The surface that this nanobody covered on its target, a coenzyme Q-binding protein COQ10 START domain-containing protein from Saccharomycetales, was largely hydrophobic: a helical stretch rich in leucine and aromatic residues, together with neighbouring strands and loops. All structures were computed, and each change in binding reflects how a prediction rated the variant's interface, with nothing measured.

Target sequence: MLKSAGRPRALHLSGLLRQSEQSYTLTKKFNHPQYLMYQLISQVDKYHEFIPYCTESFVRARDDHGQPLVAGLRVGFQQFDEEFTCDLQCKQPELIVARSITHSLFKFLETRWTVHTLDDEHCKAVLNLRYEFKNELYNQLSSFFATKVANLMFRSFEKRAFEVAQGKLSDN

Starting nanobody: QVQLQESGGGLVQAGGSLRLSCVASGRIFSDFIMVWFRQAPGKERKFVAAIQDGDTDYAESVKGRFTISRDNAKNTVHLQMNSLKPEDTAVYYCHSLNIMWGLEYWGKGTQVTVSS

In silico complex, binder last:
């Protein structure tokens, strides 16, 4: 049973204690430098090149340093065709936070990436997922879900990083 | 198009066994979590078991009695139900979910009835 230190058990505000958000933290060591992994995670407008089912991806607004502030994806699979949008807060080269504006599964979904340099060729990425499902049927799948989402994201970025590194080496 | 077709339901006495199958058409097997839900008469639909990439999860009420498995060659998911009890009586639904985007498909369900 999860209890937040900032939410005492005696507080019985309607719905607050029953609609707890889920929070999971997952970590991955990448065999790639911090700047590359930050770049790949933050370049949402490139996601259609490597994210499964993503048919379009775009950045609608950027800050004064060129980092995305509002971005979105279009996902297509057979008859499914939906647009998902998010607000972002980025601090290059170490932090990317995306908060869903729309999502078919979640009332809200926040992804928080923190990327730490380990050495010139390796970094550690920490992913924190915060979310609440729209459909209560999925509540019992929460930890199973978080692990599978994180692994899909890790694999997608790892594969992309490998392809970028190989193409870079081939061009050089 | 993806379609899910359940089979294997029926009438069985308490203590008996049934094996449910769900055949998926199209490309959904490797990218999706496959899930069994059930809905007893007048009750909410409830989670039974899930599988993705060999990892499994079960509702507490069925642990040790039910086993979910996946046959990638036949694009099929099974639910082996042993030591059945009257409270297992329900329509059992096969469900697939792409966890990245919330793409989901439901089967039409198969009835399981456990008599005492």
């Amino acid at each position: 049973m999860l209890k937040s230190a900032g939410r005492p058990r005696a507080l019985h505000l309607s719905g607050l204690l029953r609609q707890s958000e889920q929070s999971y933290t997952l970590t991955k060591k990448f065999n790639h430098p911090q700047y590359l992994m930050y770049q790949l995670i933050s370049q949402v407008d490139k996601y259609h090149e490597f994210i499964p089912y993503c048919t379009e991806s775009f950045v609608r607004a950027r800050d004064d340093h060129g980092q995305p502030l509002v971005a979105g994806l279009r996902v297509g699979f057979q008859q499914f065709d939906e647009e998902f949008t998010c607000d972002l807060q980025c601090k290059q080269p170490e932090l990317i936070v995306a908060r869903s504006i729309t999502h078919s599964l979640f009332k809200f979904l926040e992804t928080r990436w923190t990327v730490h340099t380990l050495d010139d060729e390796h970094c550690k990425a920490v992913l924190n997922l915060r979310y609440e499902f729209k459909n209560e049927l999925y509540n019992q799948l929460s930890s199973f879900f978080a692990t599978k989402v994180a692994n899909l994201m890790f694999r997608s970025f790892e594969k992309r990083a490998f392809e970028v590194a190989q193409g870079k080496l081939s061009d050089n | 198009q993806v379609q899910l077709q359940e089979s294997g339901g029926g009438l069985v006495q308490a203590g008996g066994s049934l094996r449910l199958s769900c055949v998926a058409s199209g490309r959904i097997f490797s990218d999706f979590i496959m899930v069994w839900f059930r809905q007893a008469p007048g009750k909410e639909r409830k989670f039974v078991a899930a599988i993705q990439d060999g990892d499994t999860d079960y509702a507490e009420s069925v642990k040790g009695r039910f086993t979910i498995s996946r046959d990638n060659a036949k694009n099929t998911v099974h639910l082996q139900m042993n030591s059945l009890k009257p409270e297992d009586t329900a329509v059992y639904y096969c469900h697939s979910l792409n966890i990245m985007w919330g793409l989901e498909y439901w089967g039409k369900g198969t009835q399981v009835t456990v008599s005492s």

Residues were numbered sequentially along each chain, without an antibody scheme. Initially, the binder's framework and CDR1 lay against the target's helical Leu137, Leu141 and Phe144. In CDR3, His95 and Glu104 hydrogen-bonded to target Tyr138, while Trp101 reached the region around target Tyr53 and Val75. Each design was made from the template, the best sequence up to that point.

L97V/I99F, both in CDR3, gave a predicted gain and became the template. Val97 kept the leucine's contact with target Tyr138. Ile99 had touched target Phe145 and Val149, whereas Phe99 settled among Leu105, Phe106, Phe133, Tyr138, Leu141 and Phe145. The ring probably filled this hydrophobic pocket better, although the two replacements were not tested separately.

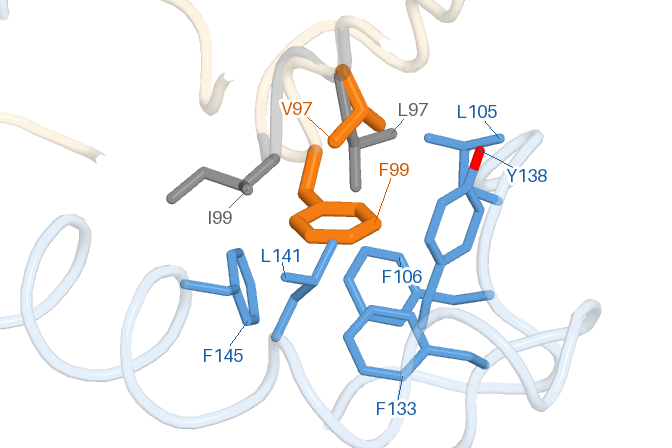
L97V/I99F near target Phe106, Phe133 and Tyr138, with old side chains in gray laid onto the new pose, new ones in orange and target residues in blue. Each close-up shows one of several predicted models, with close polar atoms joined by dashes; some don't hold up in repeat predictions, and the text doesn't count them.

With V35A/F99Y, the modelled interface deteriorated sharply. In CDR1, Ala35 no longer reached target Leu141. Tyr99 moved from the pocket toward target Lys148 and Val149, and binder His95 lost its hydrogen bond. The cost of burying a hydroxyl among nonpolar residues may have compounded the lost valine contact.

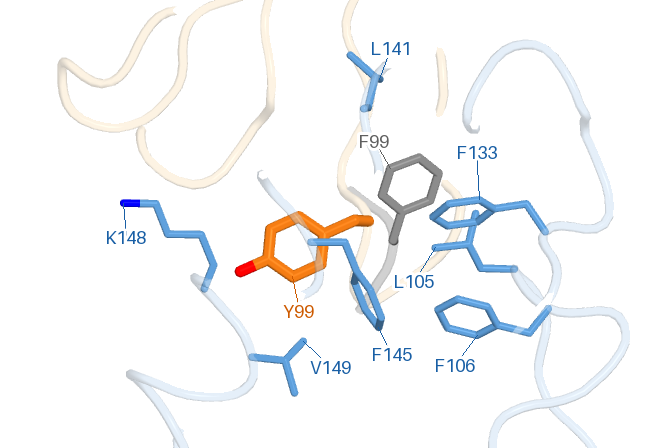
F99Y with target Phe106, Phe133, Phe145, Lys148 and Val149.

I33W/H95I produced a large predicted loss. In CDR1, Trp33 extended beyond target Phe144 to Leu141, Phe145 and Lys148, while Ile95 could not hydrogen-bond to target Tyr138. The binder shifted, and its Asp53 lost a salt bridge to target Lys148. Added bulk, the missing hydrogen bond or both could have been responsible.

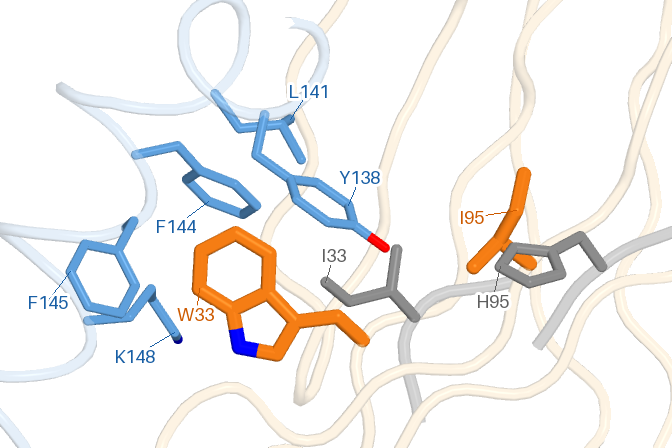
I33W/H95I with target Tyr138, Leu141, Phe144 and Lys148.

The modelled interface improved with D31F/D55S, which was carried forward. Asp31 in CDR1 had only grazed target Tyr53 and Phe77, whereas Phe31 rested against Phe77. Position 55 in CDR2 stayed marginal to target Phe144. The new aromatic pairing was a plausible, though unisolated, cause.

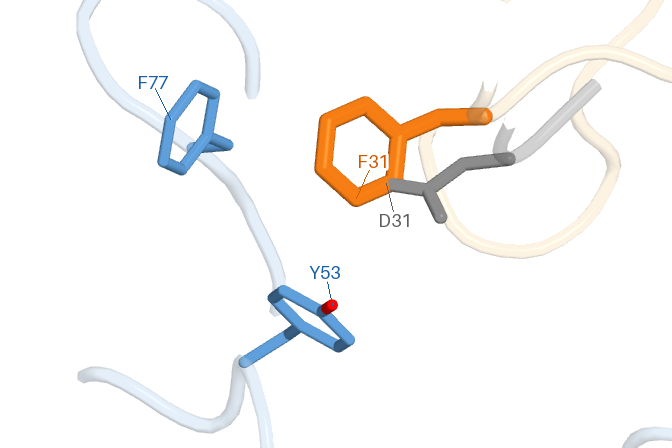
D31F beside target Tyr53 and Phe77.

Q52V/W101Y led to a predicted loss. Val52 in CDR2 retained the contact with target Phe144 and added Lys148. Tyr101 kept target Val75 but exchanged Gly76, Phe77 and Phe80 for Tyr53. These contacts did not reveal which replacement was at fault.

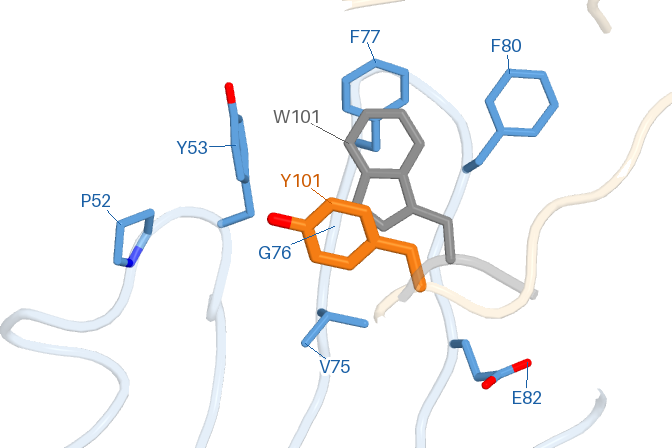
W101Y among target Tyr53, Val75, Phe77 and Phe80.

A large predicted loss followed T56M/F99H. Position 56 in CDR2 hardly met target Phe144 in either form. His99 stayed in the pocket but lost target Phe106, and binder Phe31 left target Phe77. The polar imidazole was probably a poor match for such nonpolar surroundings.

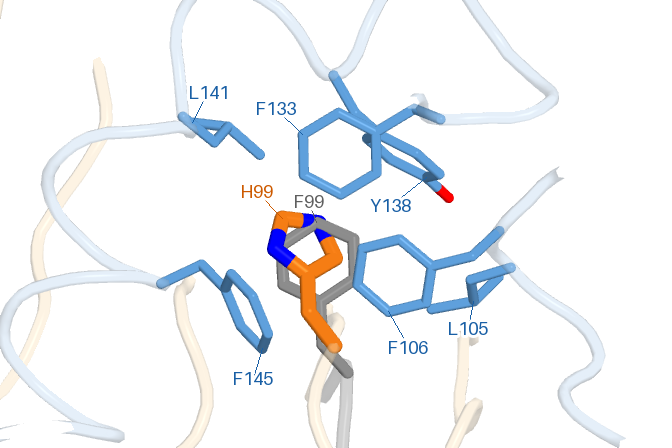
F99H with target Leu105, Phe106, Phe133 and Phe145.

D53S/L103H left the modelled interface essentially unchanged, and the template was retained. Ser53 in CDR2 gave up the salt bridge to target Lys148, which binder Gln52 now touched. In CDR3, the histidine lay against target Phe80 as the leucine had. The salt bridge appeared dispensable, unless new contacts compensated for it.

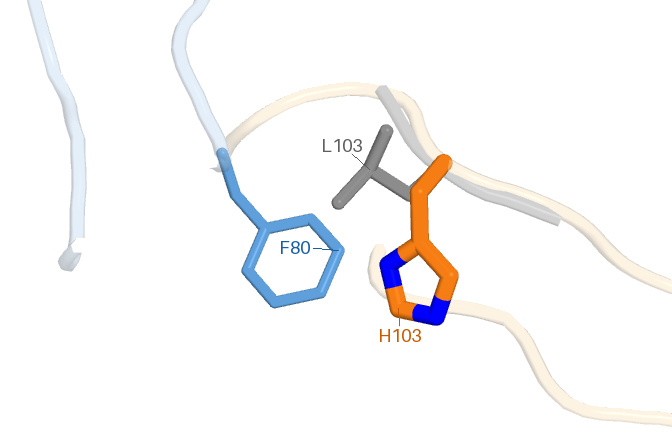
L103H beside target Phe80.

With I28W/E104F, the modelled interface deteriorated. Trp28 in CDR1 kept target Phe77 and traded Phe80 for Gln78. Phe104 touched target Leu105 and Tyr138 but could not make the glutamate's hydrogen bond, suggesting that extra nonpolar contact was no substitute here.

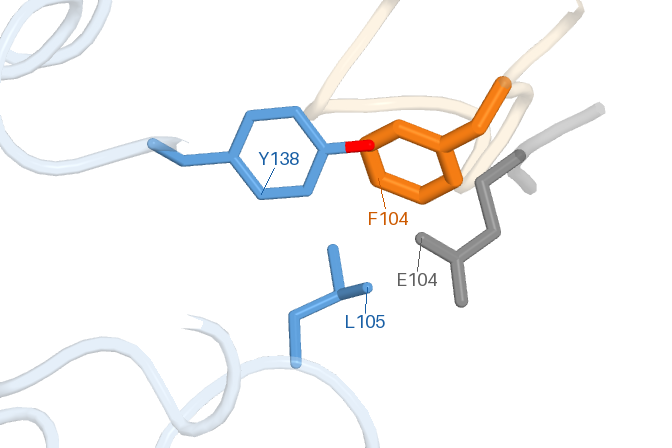
E104F with target Leu105 and Tyr138.

A50Y/F99M brought a large predicted loss. Tyr50 in CDR2 contacted target Phe144, as the alanine had, while Met99 retained only Phe133 and Phe145 of the target pocket. The binder also changed position, perhaps because of the bulkier tyrosine or looser anchoring by the flexible methionine.

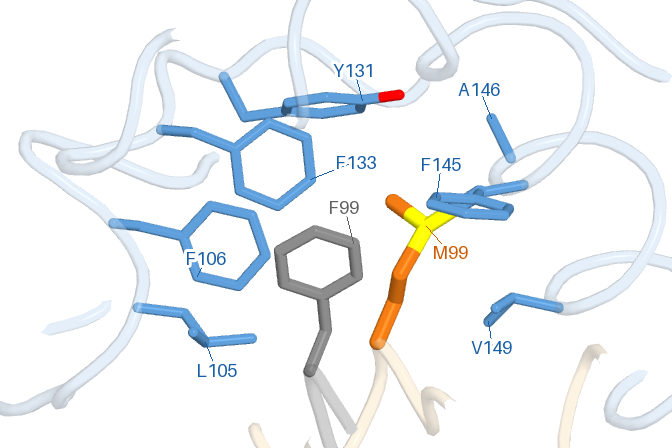
F99M with target Leu105, Phe106, Phe133 and Phe145.

For S55D/F99T, the outcome was a predicted loss. The restored Asp55 remained at the edge of target Phe144. Thr99 touched target Phe133 and Phe145 but none of the other pocket residues, and was probably too small and polar to replace the ring.

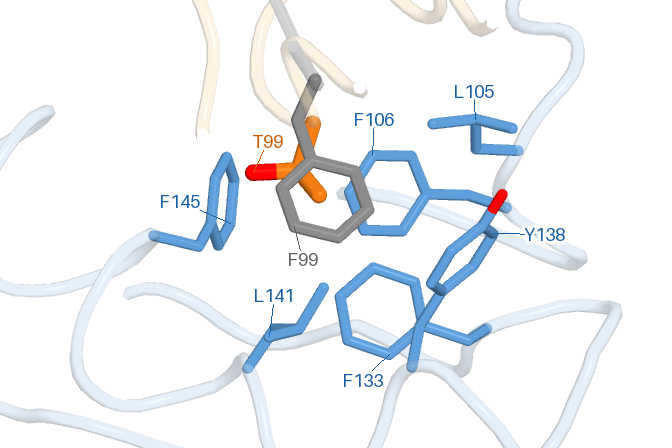
F99T with target Phe106, Phe133, Tyr138 and Phe145.

S30D/W101V improved the modelled interface and became the template. Ser30 in CDR1 had lacked a stable partner, whereas Asp30 formed a hydrogen bond to target Tyr53 and a salt bridge to Lys148. Val101 kept target Val75 and gained Asp81, releasing Gly76, Phe77 and Phe80. The new polar pairings may have contributed, and the large indole was evidently unnecessary in this combination.

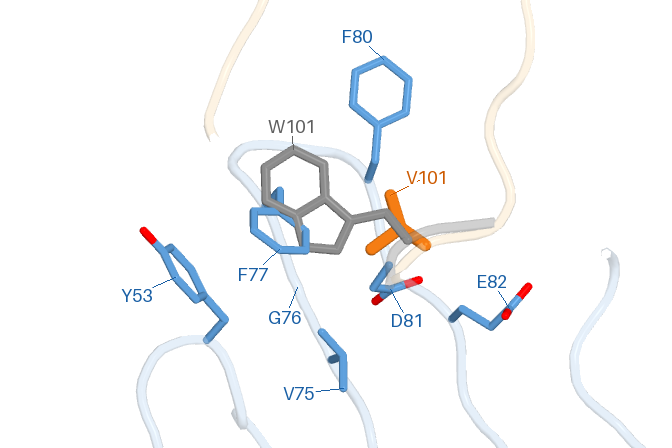
W101V among target Val75, Phe77, Phe80 and Asp81.

The I33M/E104M design showed a large predicted loss. Met33 touched target Leu141 and Phe144 like the isoleucine, but neighbouring binder Val35 lost Leu141. Met104 lay against target Tyr138 without the former hydrogen bond. Both disturbances could have mattered.

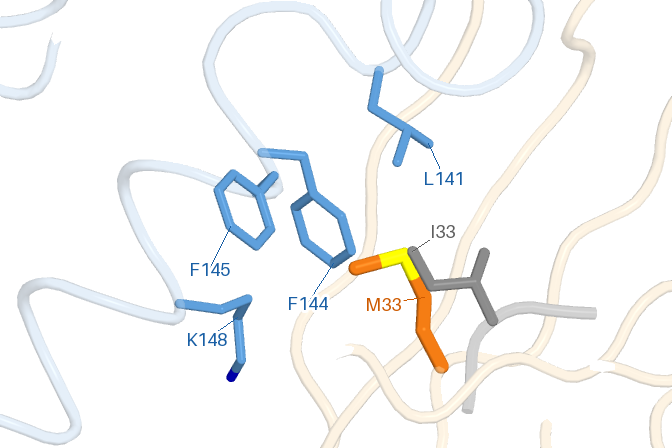
I33M with target Leu141, Phe144, Phe145 and Lys148.

The modelled interface deteriorated markedly with N98R/F99M. Position 98 in CDR3 only skimmed target Leu105 before and after. Met99 kept the pocket contacts except target Phe106, while binder Phe31 and Asp53 lost their interactions with target Lys148. A flexible chain may have filled the pocket less snugly than a ring, although the added charge could also have contributed.

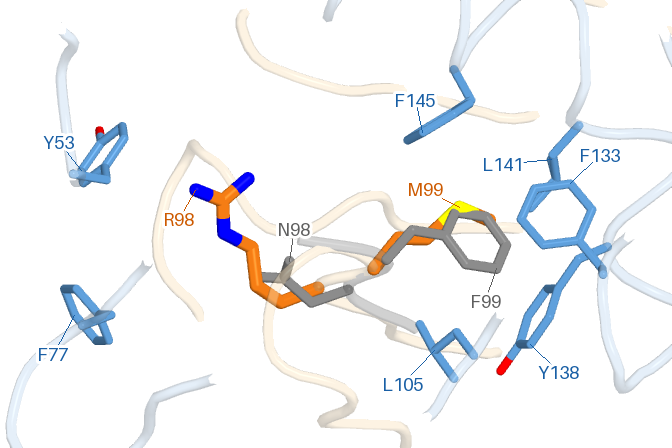
N98R/F99M with target Leu105, Phe133, Tyr138 and Phe145.

R27K/H95N gave no appreciable predicted change and was not adopted. Lys27 in CDR1 lost the arginine's contact with target Gln78. Asn95 gave up the histidine's packing against target Tyr138 but preserved the hydrogen bond, suggesting that this bond mattered more than the ring.

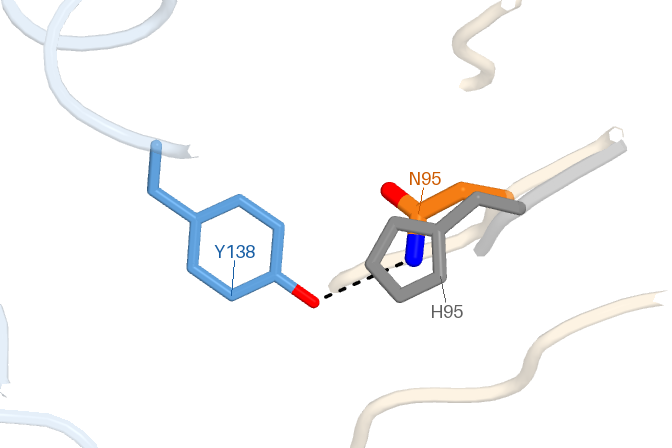
H95N beside target Tyr138.

M100Y/E104R resulted in a large predicted loss. In CDR3, Met100 had touched target Val75, whereas Tyr100 lay against Lys148 and Val149 and hydrogen-bonded to the latter's backbone. Arg104 met target Leu105 and lost the bond to Tyr138. The new contacts apparently did not make up for the old.

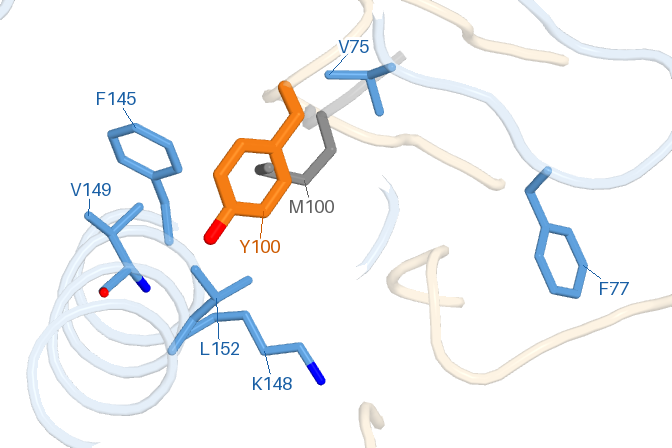
M100Y with target Val75, Lys148 and Val149.

With V101G/E104D, the modelled interface deteriorated greatly. Gly101 lost target Val75 and Asp81, and binder Phe99 lost target Phe106, although Asp104 still hydrogen-bonded to target Tyr138. Glycine may have loosened CDR3, or the shorter acid may have strained it.

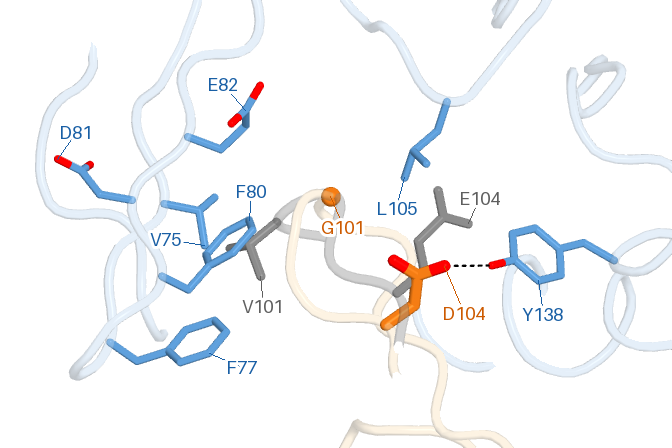
V101G/E104D with target Val75, Asp81 and Tyr138.

V101R/G102T caused a large predicted loss. In the template's CDR3, Val101 had contacted target Val75 and Asp81, and Gly102 had lain near target Glu82, Ser104 and Leu105. The variant could not be placed reliably, so its contacts offered no explanation.

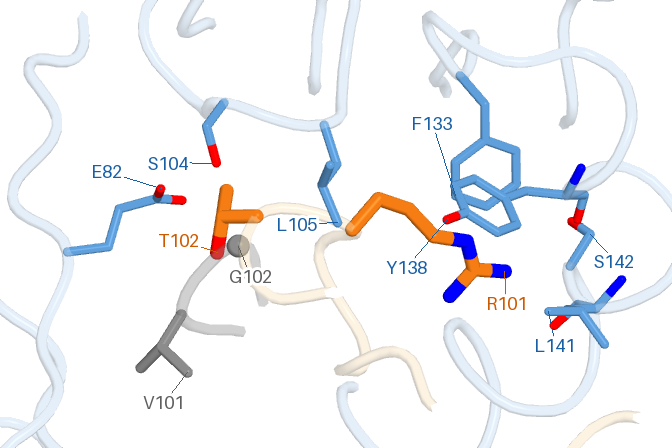
V101R/G102T laid onto the template's pose, near target Glu82, Ser104 and Leu105.

The best design overall combined L97V/I99F, D31F/D55S and S30D/W101V. Its interface was modelled with confidence and represented a large predicted gain over the starting nanobody.

Final sequence: QVQLQESGGGLVQAGGSLRLSCVASGRIFDFFIMVWFRQAPGKERKFVAAIQDGSTDYAESVKGRFTISRDNAKNTVHLQMNSLKPEDTAVYYCHSVNFMVGLEYWGKGTQVTVSS

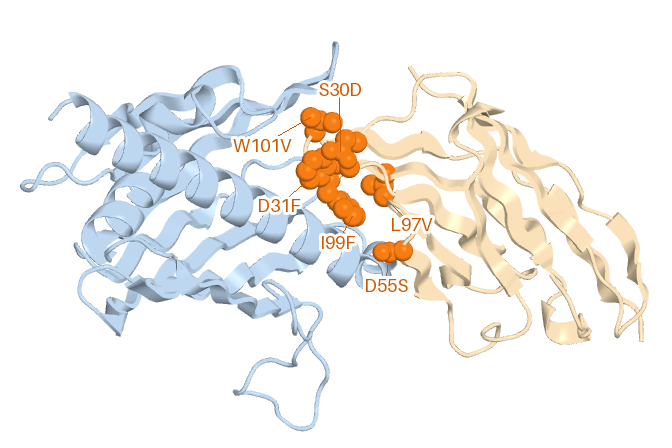
The final complex, with the target in pale blue, the binder in pale orange and side chains differing from the start as orange spheres.

Because replacements came in pairs, preferences at single positions remained inferences. The predictions most consistently favored phenylalanine at binder position 99, in the target pocket around Phe106, Phe133 and Phe145. They also favored hydrogen-bonding partners for target Tyr138: glutamate at binder position 104, and histidine or asparagine at 95. In CDR1, the preferred design placed Asp30 against target Tyr53 and Lys148, Phe31 against target Phe77, and the branched Ile33 and Val35 against the target helix. A compact valine sufficed at binder position 101 alongside Asp30. The binder changes to avoid, judging by the predicted losses, were polar or flexible residues at 99, replacement of Glu104, longer or bulkier side chains at 33, truncation at 35, and glycine or arginine at 101.